# Fitting a minibinder around a tryptophan

A tryptophan stood on a β-strand of the target, an alpha amylase N-terminal Ig-like domain-containing protein from Psychroserpens, amid hydrophobic side chains bordered by charged loops. An 82-residue helical minibinder lay across it. All structures and binding effects described here came from computation rather than measurement.

Target sequence: MKKNVTIILVSVFITLSFSCKQNVNNVTTINEDTFEVNAENEKIKLAVKEAQETLDYFIEELSKHAKDTNYWFVVKTKFESADYNEHMWVSTLGFDTNHFTGILINEPYWVQNVSIGDTVKIIRTDIEDWVITNDVKQISEGDFTEKYLFEEQ

Starting binder: MSEETVLKGEDIKIIVQTLASDYLKLLLDLDEDEPIPEEDFEKLKKAVTERMPPKVKEQFKGEKLEDFVYSIIKLAIRFHGR

Folding the sequences together gives this model.
């Protein structure tokens, strides 16, 4: 097993803020695939919707298994800087009222105001996807972005 | 947040910060599109495990710490660039 980190690709959420300036680098690659970008945006919207609709289940499981080191509770959210937005994953440690606290587990490619390993707080309404895993129990749940994108391919 | 949850957070910080440095080094040494060799996973696992504070090592009791470290390496790879 060598390489390649085919999972290196930065997840691009160019979609949900009409007030956001489009990232110029992303725009130059989209011209030929405008219809595919629109279809992917709709699938991402469905994934976000399902993640939000099921988030109470995620929160309940996080509370139940907070001390179990075999369980991982990971959420995806947008990080913004002055010129760029970047959608990254956070390993959550807990939830209090309306916020997750967790550790950023992606190294930012674009944004400059956070780094891998930072402790972050995320309001629950900003969650775009979630994953629960436990390899010992063979649990793998959520990952709605992959579910919707993969099912069409 | 309990004391045990805080310790888990500190463990994750150390692991991912160590991986960020060593992970970039591995990427620079690898051809594009090649999988990471199992030998490099073992090197990362061993290096990170040895750098954990003694308090954390005592809490995980040896072999379980290596499993925890391995799980974070798998998470970092699974979610890298996604």
């Amino acid at each position: 097993m060598k390489k390649n980190v085919t999972i290196i690709l930065v997840s691009v959420f160019i979609t949900l803020s009409f007030s956001c300036k489009q990232n110029v680098n992303n725009v130059t690659t989209i011209n030929e695939d405008t219809f595919e970008v629109n279809a992917e945006n709709e699938k991402i919207k469905l994934a976000v919707k399902e993640a939000q609709e099921t988030l109470d289940y995620f929160i309940e499981e996080l509370s139940k298994h907070a001390k179990d080191t075999n369980y991982w509770f990971v959420v995806k959210t947008k990080f913004e800087s002055a010129d760029y937005n970047e959608h990254m994953w956070v390993s959550t440690l807990g939830f209090d009222t309306n916020h997750f606290t967790g550790i950023l587990i992606n190294e930012p490619y674009w944004v400059q105001n956070v780094s891998i390993g930072d402790t972050v707080k995320i309001i629950r309404t900003d969650i775009e996807d979630w994953v629960i895993t436990n390899d010992v129990k063979q649990i793998s749940e959520g990952d709605f972005t992959e579910k919707y994108l993969f099912e069409e391919q | 947040m309990s004391e045990e949850t805080v310790l888990k957070g500190e463990d994750i910080k150390i692991i991912v910060q160590t991986l960020a440095s060593d992970y970039l080094k591995l990427l620079l040494d690898l051809d594009e599109d090649e999988p990471i060799p199992e030998e490099d996973f073992e090197k990362l696992k061993k290096a990170v495990t040895e750098r954990m504070p003694p308090k954390v090592k005592e809490q995980f009791k040896g072999e379980k710490l290596e499993d925890f470290v391995y799980s974070i390496i798998k998470l970092a790879i699974r979610f890298h660039g996604r």

The binder's fifth helix covered that tryptophan, target Trp72, while its first helix ran past target Leu93, Ile103 and Ile116. Each design below added substitutions to the best binder so far, called the parent, and was compared with it.

## The fifth helix and target Trp72

The P35K/I72S design was predicted to lose strength against the parent. Binder Pro35, in a loop, had only grazed target Lys3, and lysine found no lasting partner. Binder Ser72 still touched target Trp72, but the pose shifted, perhaps because a small polar side chain covers an aromatic ring poorly.

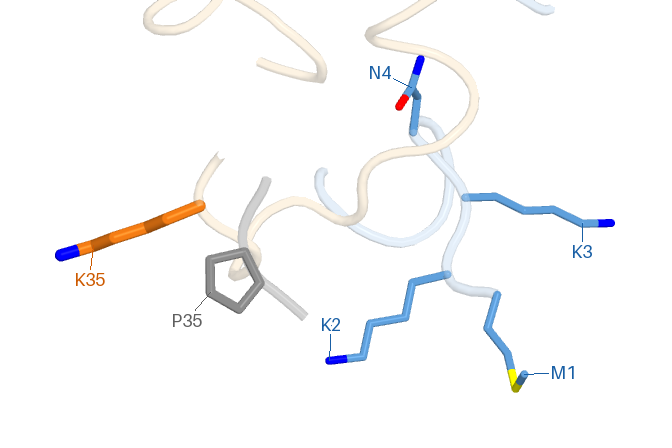
P35K near target Lys3 and Asn4, with the old side chain gray, the new one orange and target residues blue. Here and below, any dashes link polar atoms that lie close in one sampled model; the text counts only contacts that most of the models share.

For R78E, the takeaway was that predicted binding deteriorated sharply, leaving no reliable pose. Binder Arg78 had formed a salt bridge with target Asp143, so glutamate probably turned attraction into repulsion.

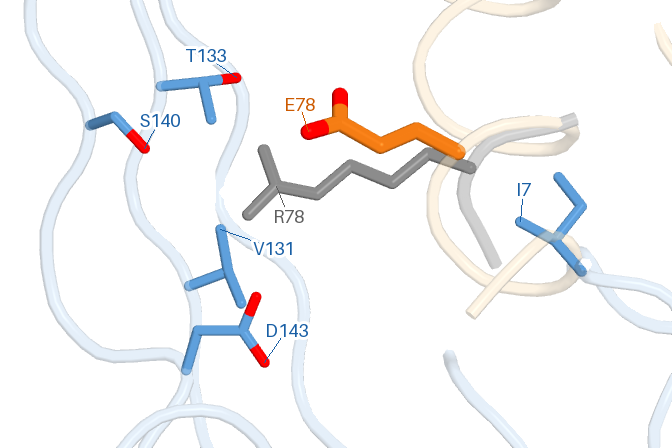
R78E laid onto the parent's pose, near target Ser140 and Asp143.

L75S yielded a binder expected to grip far less firmly, with no convincing placement. Binder Leu75 had rested against target Trp72, and serine presumably offered too little nonpolar surface to replace it.

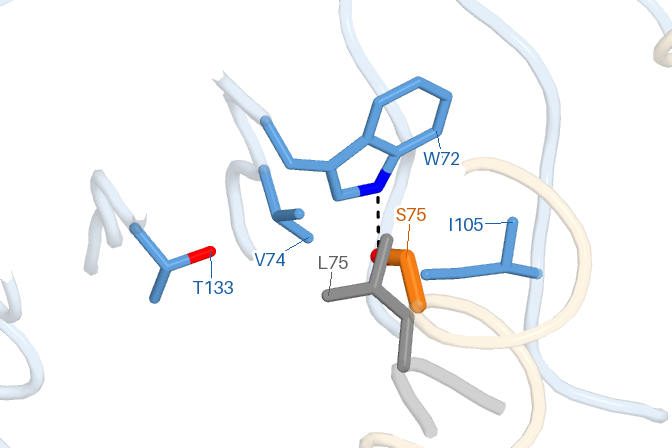
L75S with target Trp72, Val74 and Ile105.

## Both helices along the hydrophobic surface

T5I/Q17E/F79L appeared to impair modelled binding severely, and no dependable pose emerged. In the first helix, Thr5 had touched target Leu93 and Gln17 had skimmed target Ile116 and Gly117. Binder Phe79 had nestled among target Val74, Trp89, Ile105 and Val131. No single substitution could be blamed.

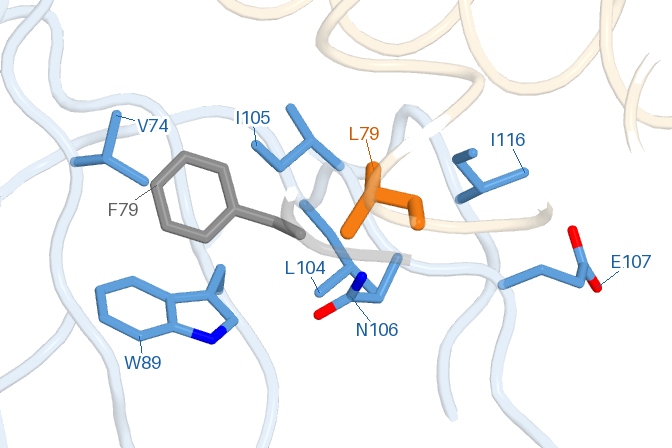
F79L laid onto the parent's pose, near target Val74, Trp89 and Ile105.

The computed verdict on Q17L/E32R/D33E was that binding worsened. Binder Leu17 reached target Ile103 and Ile105, but in a different pose. In the binder's loop, Arg32 lost glutamate's faint contact with target Lys3 and Asn4, and position 33 remained unengaged. A new hydrophobic contact did not guarantee a better design.

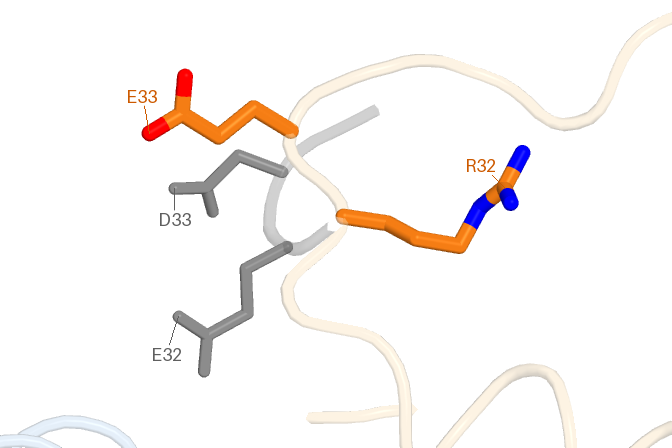
E32R/D33E, with the old binder laid onto the new pose and no target residue close enough to draw.

With T5I/F60Y/A76L, the predicted interaction gained strength, and this design became the parent. Binder Ile5 met target Ala66, where threonine had met Leu93, while loop residue Tyr60, like the phenylalanine before it, made no lasting contact. Binder Leu76 reached target Ile105, which alanine had not. Added nonpolar surface plausibly outweighed the contacts lost as the pose shifted, though the credit was shared.

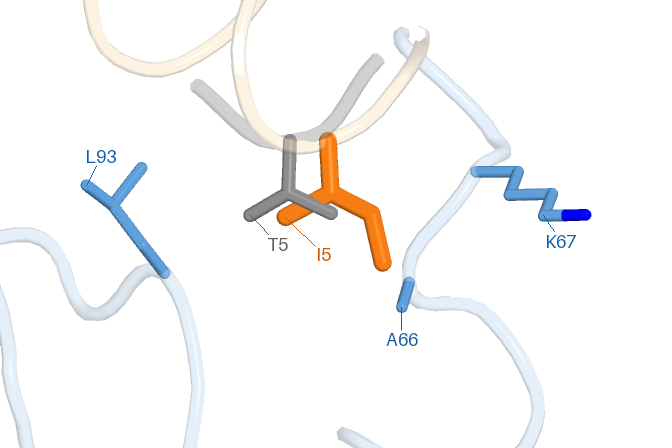
T5I with target Ala66, Lys67 and Leu93.

The takeaway for K8S/I72V/L76Q was a steep fall in predicted binding, in a different pose. Binder Ser8 lost lysine's hydrogen bond to the backbone of target Tyr71. Binder Val72 and Gln76 still touched target Trp72 and Ile105 respectively, but a smaller and a more polar side chain may have served those hydrophobic partners poorly.

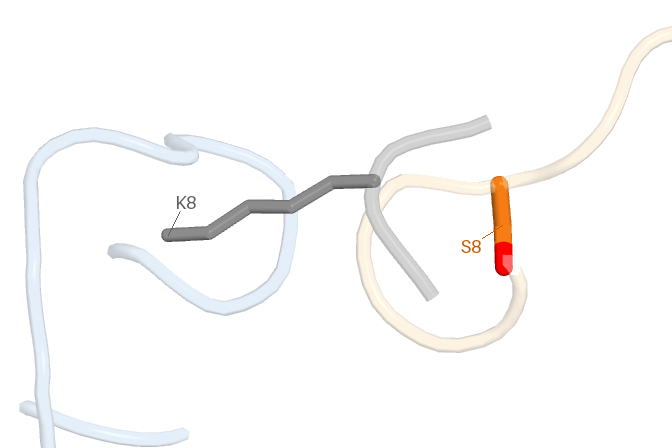
K8S, with the old binder laid onto the new pose and no target residue close enough to draw.

L75P/L76S gave a binder modelled to hold the target much less firmly, without a trustworthy pose. The leucines had covered target Trp72 and Ile105. Both substitutions reduced greasy surface, and proline, lacking a backbone amide hydrogen, may also have disrupted the fifth helix.

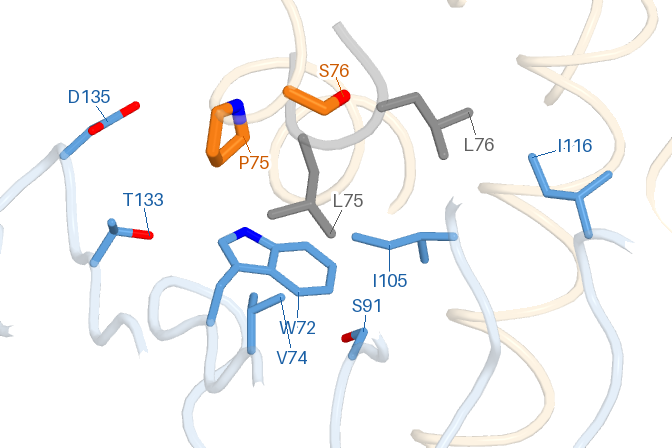
L75P/L76S laid onto the parent's pose, near target Trp72, Val74 and Ile105.

E4N/L75Y appeared to weaken computed binding. Binder Asn4 only brushed target Lys67, which glutamate had lain against. Binder Tyr75 kept target Trp72 but exchanged Ile105 for Val74, and in the shifted pose binder Phe68 left target Thr69. The bulkier ring may have fitted less well than leucine, although the lost charge could also have mattered.

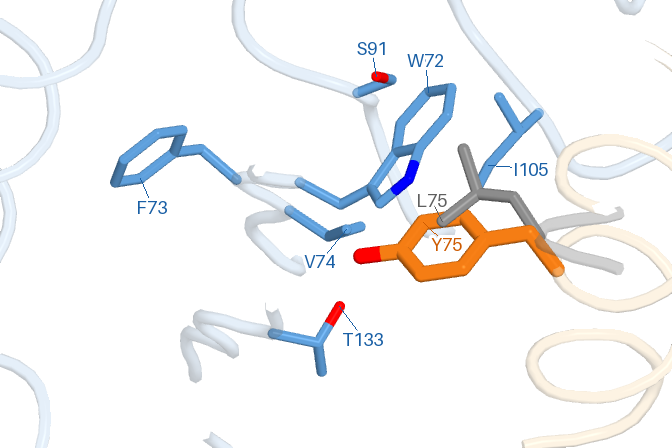
L75Y with target Trp72, Val74 and Ile105.

For I72L/F79L, the verdict was improved predicted binding, making it the new parent. Binder Leu72 stayed on target Trp72, while Leu79 kept target Val74 and Trp89 but gave up Ile105, Val131 and a backbone hydrogen bond to Asn106. As the pose shifted, binder Ser71 hydrogen-bonded to target Trp72 and binder Val16 regained target Ile105. The leucines may have let the helices settle better. F79L had also been in a much poorer design, so its companions seemed to matter.

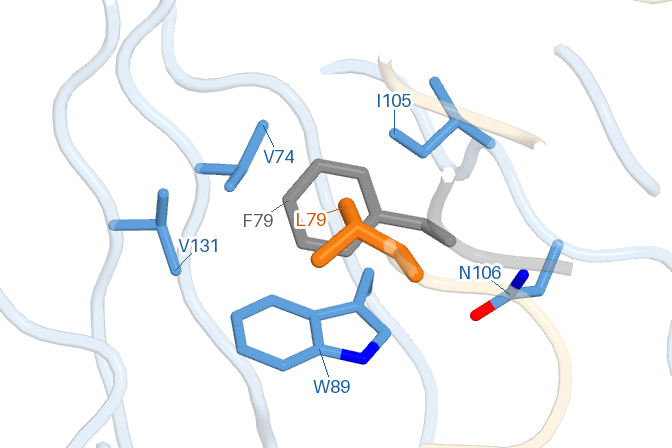
F79L with target Val74, Trp89, Ile105 and Val131.

The modelled interaction of Q17E/L72A lost strength against the parent. Binder Glu17 dropped glutamine's contact with target Gly117, and binder Glu4 lost its salt bridge to target Lys67. Binder Ala72 still touched target Trp72, but, like serine and valine earlier, probably covered too little of it.

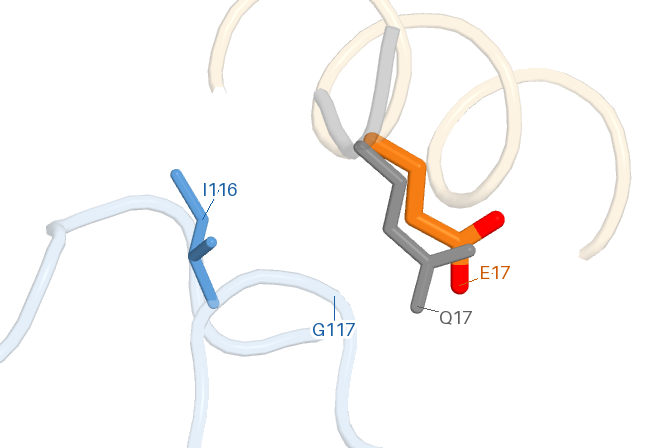
Q17E with target Ile116 and Gly117.

With G9R/V16A/A20S, predicted binding deteriorated greatly, and no credible pose was found. Binder Gly9 had sat lightly by target Leu93 and Ile103, where arginine might have been crowded. Binder Ala16 shortened a side chain that had engaged target Ile105 and Ile116, and Ser20 added polarity beside target Ile116. Any of these could have unsettled the first helix.

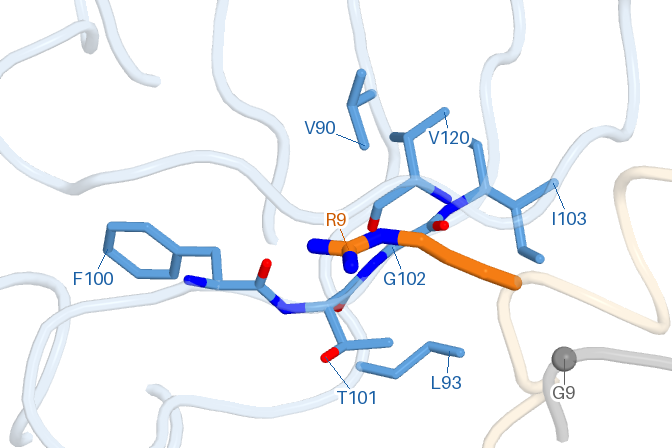
G9R laid onto the parent's pose, near target Leu93, Thr101 and Ile103.

L72M/L76D/L79F produced a binder with a far looser expected grip and no reliable pose. The leucines had met target Trp72, Ile105, and the Val74 and Trp89 pair, respectively. Methionine and phenylalanine remained hydrophobic, so aspartate was the likeliest culprit, since burying a charge against isoleucine is costly. It was not tested alone.

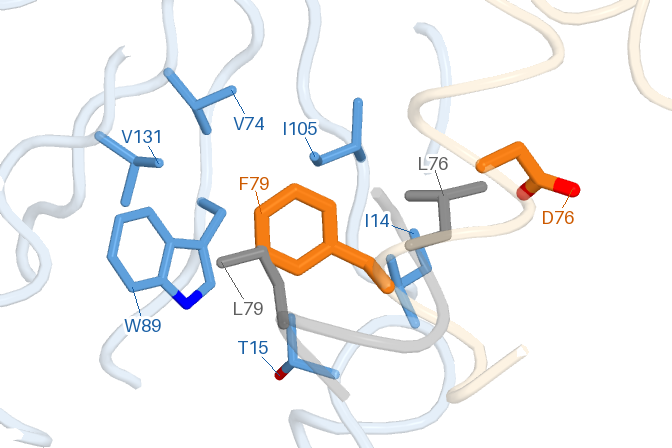
L76D and L79F with target Val74, Trp89 and Ile105.

## The first helix and the polar rim

D11L appeared to improve predicted binding greatly and was carried forward. Neither aspartate nor leucine at this first-helix position made lasting contact with the target. Elsewhere, binder Lys25 gained a salt bridge to target Glu107, while binder Glu4 lost its bridge to target Lys67 and binder Leu79 left target Val74. These exchanges hardly explained so large a gain. Leucine favors helices more than aspartate does and may have steadied the binder itself.

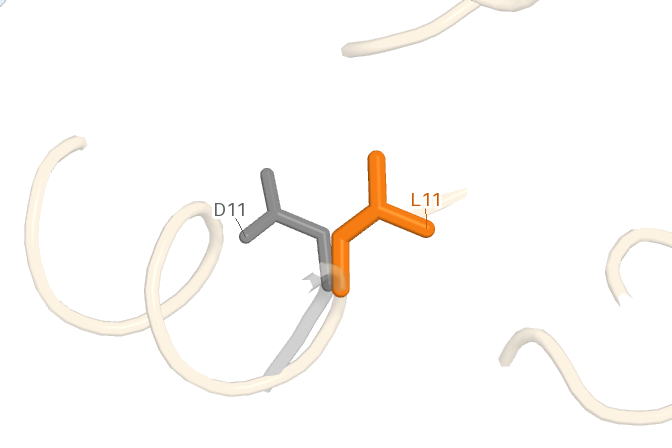
D11L, with no target residue close enough to draw.

The computed verdict on K13V was that binding stayed about level, so the parent was retained. Binder Val13 kept lysine's contact with target Gly117 and added Ile103, but binder Lys8 left target Leu93. The extra hydrophobic contact brought no clear net benefit.

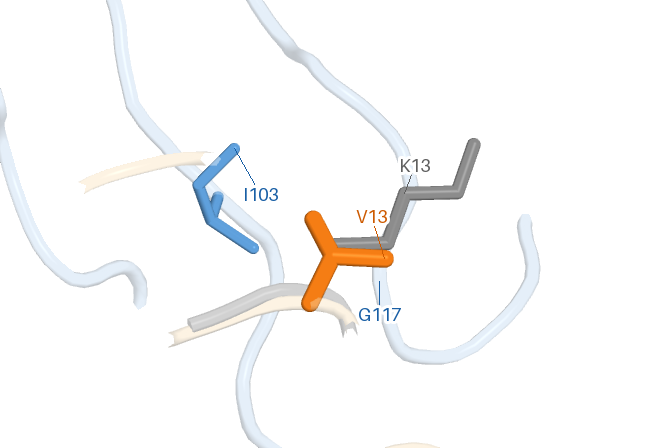
K13V with target Ile103 and Gly117.

The R78A design lost a great deal of predicted binding strength. Alanine could make neither arginine's salt bridge to target Asp143 nor its hydrogen bond to target Ser140. The pose shifted, and binder Arg82 no longer lay against target Glu146. Together with R78E, this suggested that arginine was an anchor, since simply removing it was very costly.

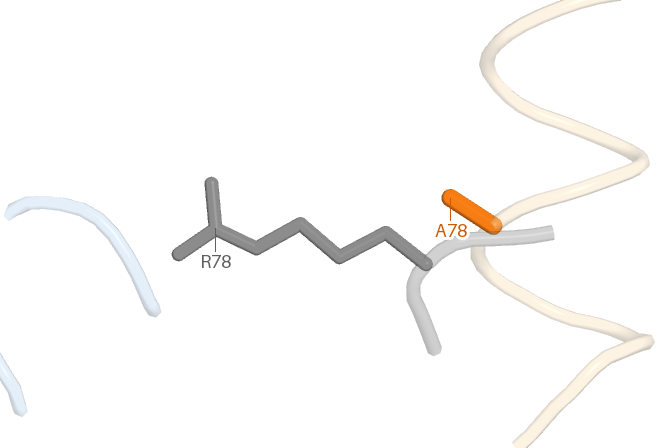
R78A, with the old binder laid onto the new pose and no target residue close enough to draw.

For S71Y, the takeaway was that modelled binding held roughly steady, and the parent stayed. Binder Tyr71 traded serine's hydrogen bond to target Trp72 for contact with target Asp135, and binder Glu4 recovered its salt bridge to target Lys67. The hydrogen bond thus seemed replaceable.

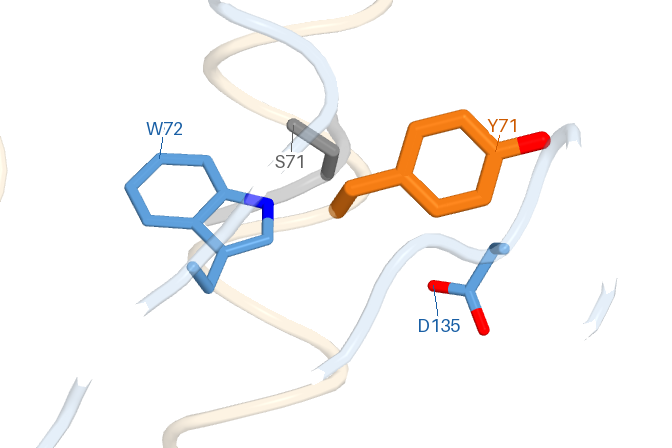
S71Y with target Trp72 and Asp135.

K13E/H80N yielded a binder predicted to grip about as firmly as the parent, and it was not adopted. Binder Glu13 touched target Gly117 just as lysine had, and neither histidine nor asparagine at binder loop position 80 engaged the target. Charge at position 13 seemed to matter little.

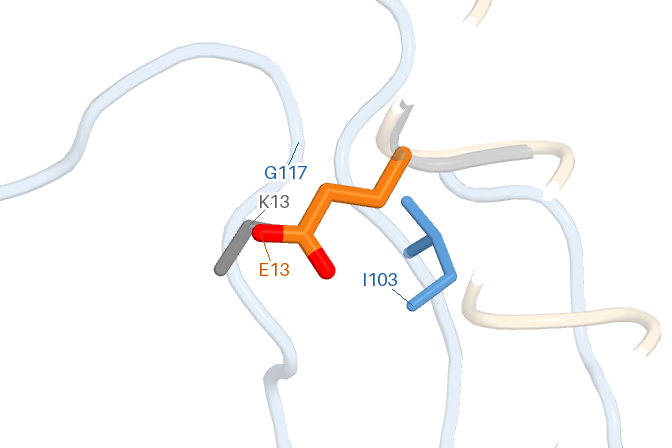
K13E with target Ile103 and Gly117.

## What the site asked of a binder

The best design overall was the one completed by D11L. It carried T5I/D11L/F60Y/I72L/A76L/F79L, had a confidently modelled interface, and was predicted to bind far better than the start.

Final binder: MSEEIVLKGELIKIIVQTLASDYLKLLLDLDEDEPIPEEDFEKLKKAVTERMPPKVKEQYKGEKLEDFVYSLIKLLIRLHGR

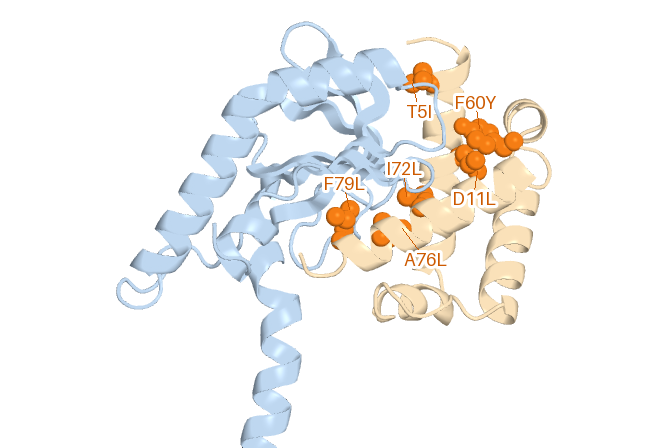
The final complex, with the target pale blue, the binder pale orange and side chains that differ from the start as orange spheres.

The predictions favored a hydrophobic center of medium-sized aliphatic side chains, with binder Leu72 and Leu75 on target Trp72, Leu76 on target Ile105, and Leu79 on target Trp89. Binder Ile5, Ile12 and Val16 extended this surface along the first helix. Of these positions, only 75 was tested alone, so the rest were less certain.

At the rim, the predictions favored Arg78 facing target Asp143 and Ser140, accompanied in the model by binder Arg82 bridging to target Asp143 and Glu146. They also favored leucine over aspartate at binder position 11, although it made no lasting target contact. Binder positions 13, 71 and 80 tolerated the substitutions tried.

The predictions argued against replacing binder Arg78 with an acidic or short side chain, and against designs that put small or polar residues at 72, 75 or 76, proline or tyrosine at 75, or arginine in place of Gly9.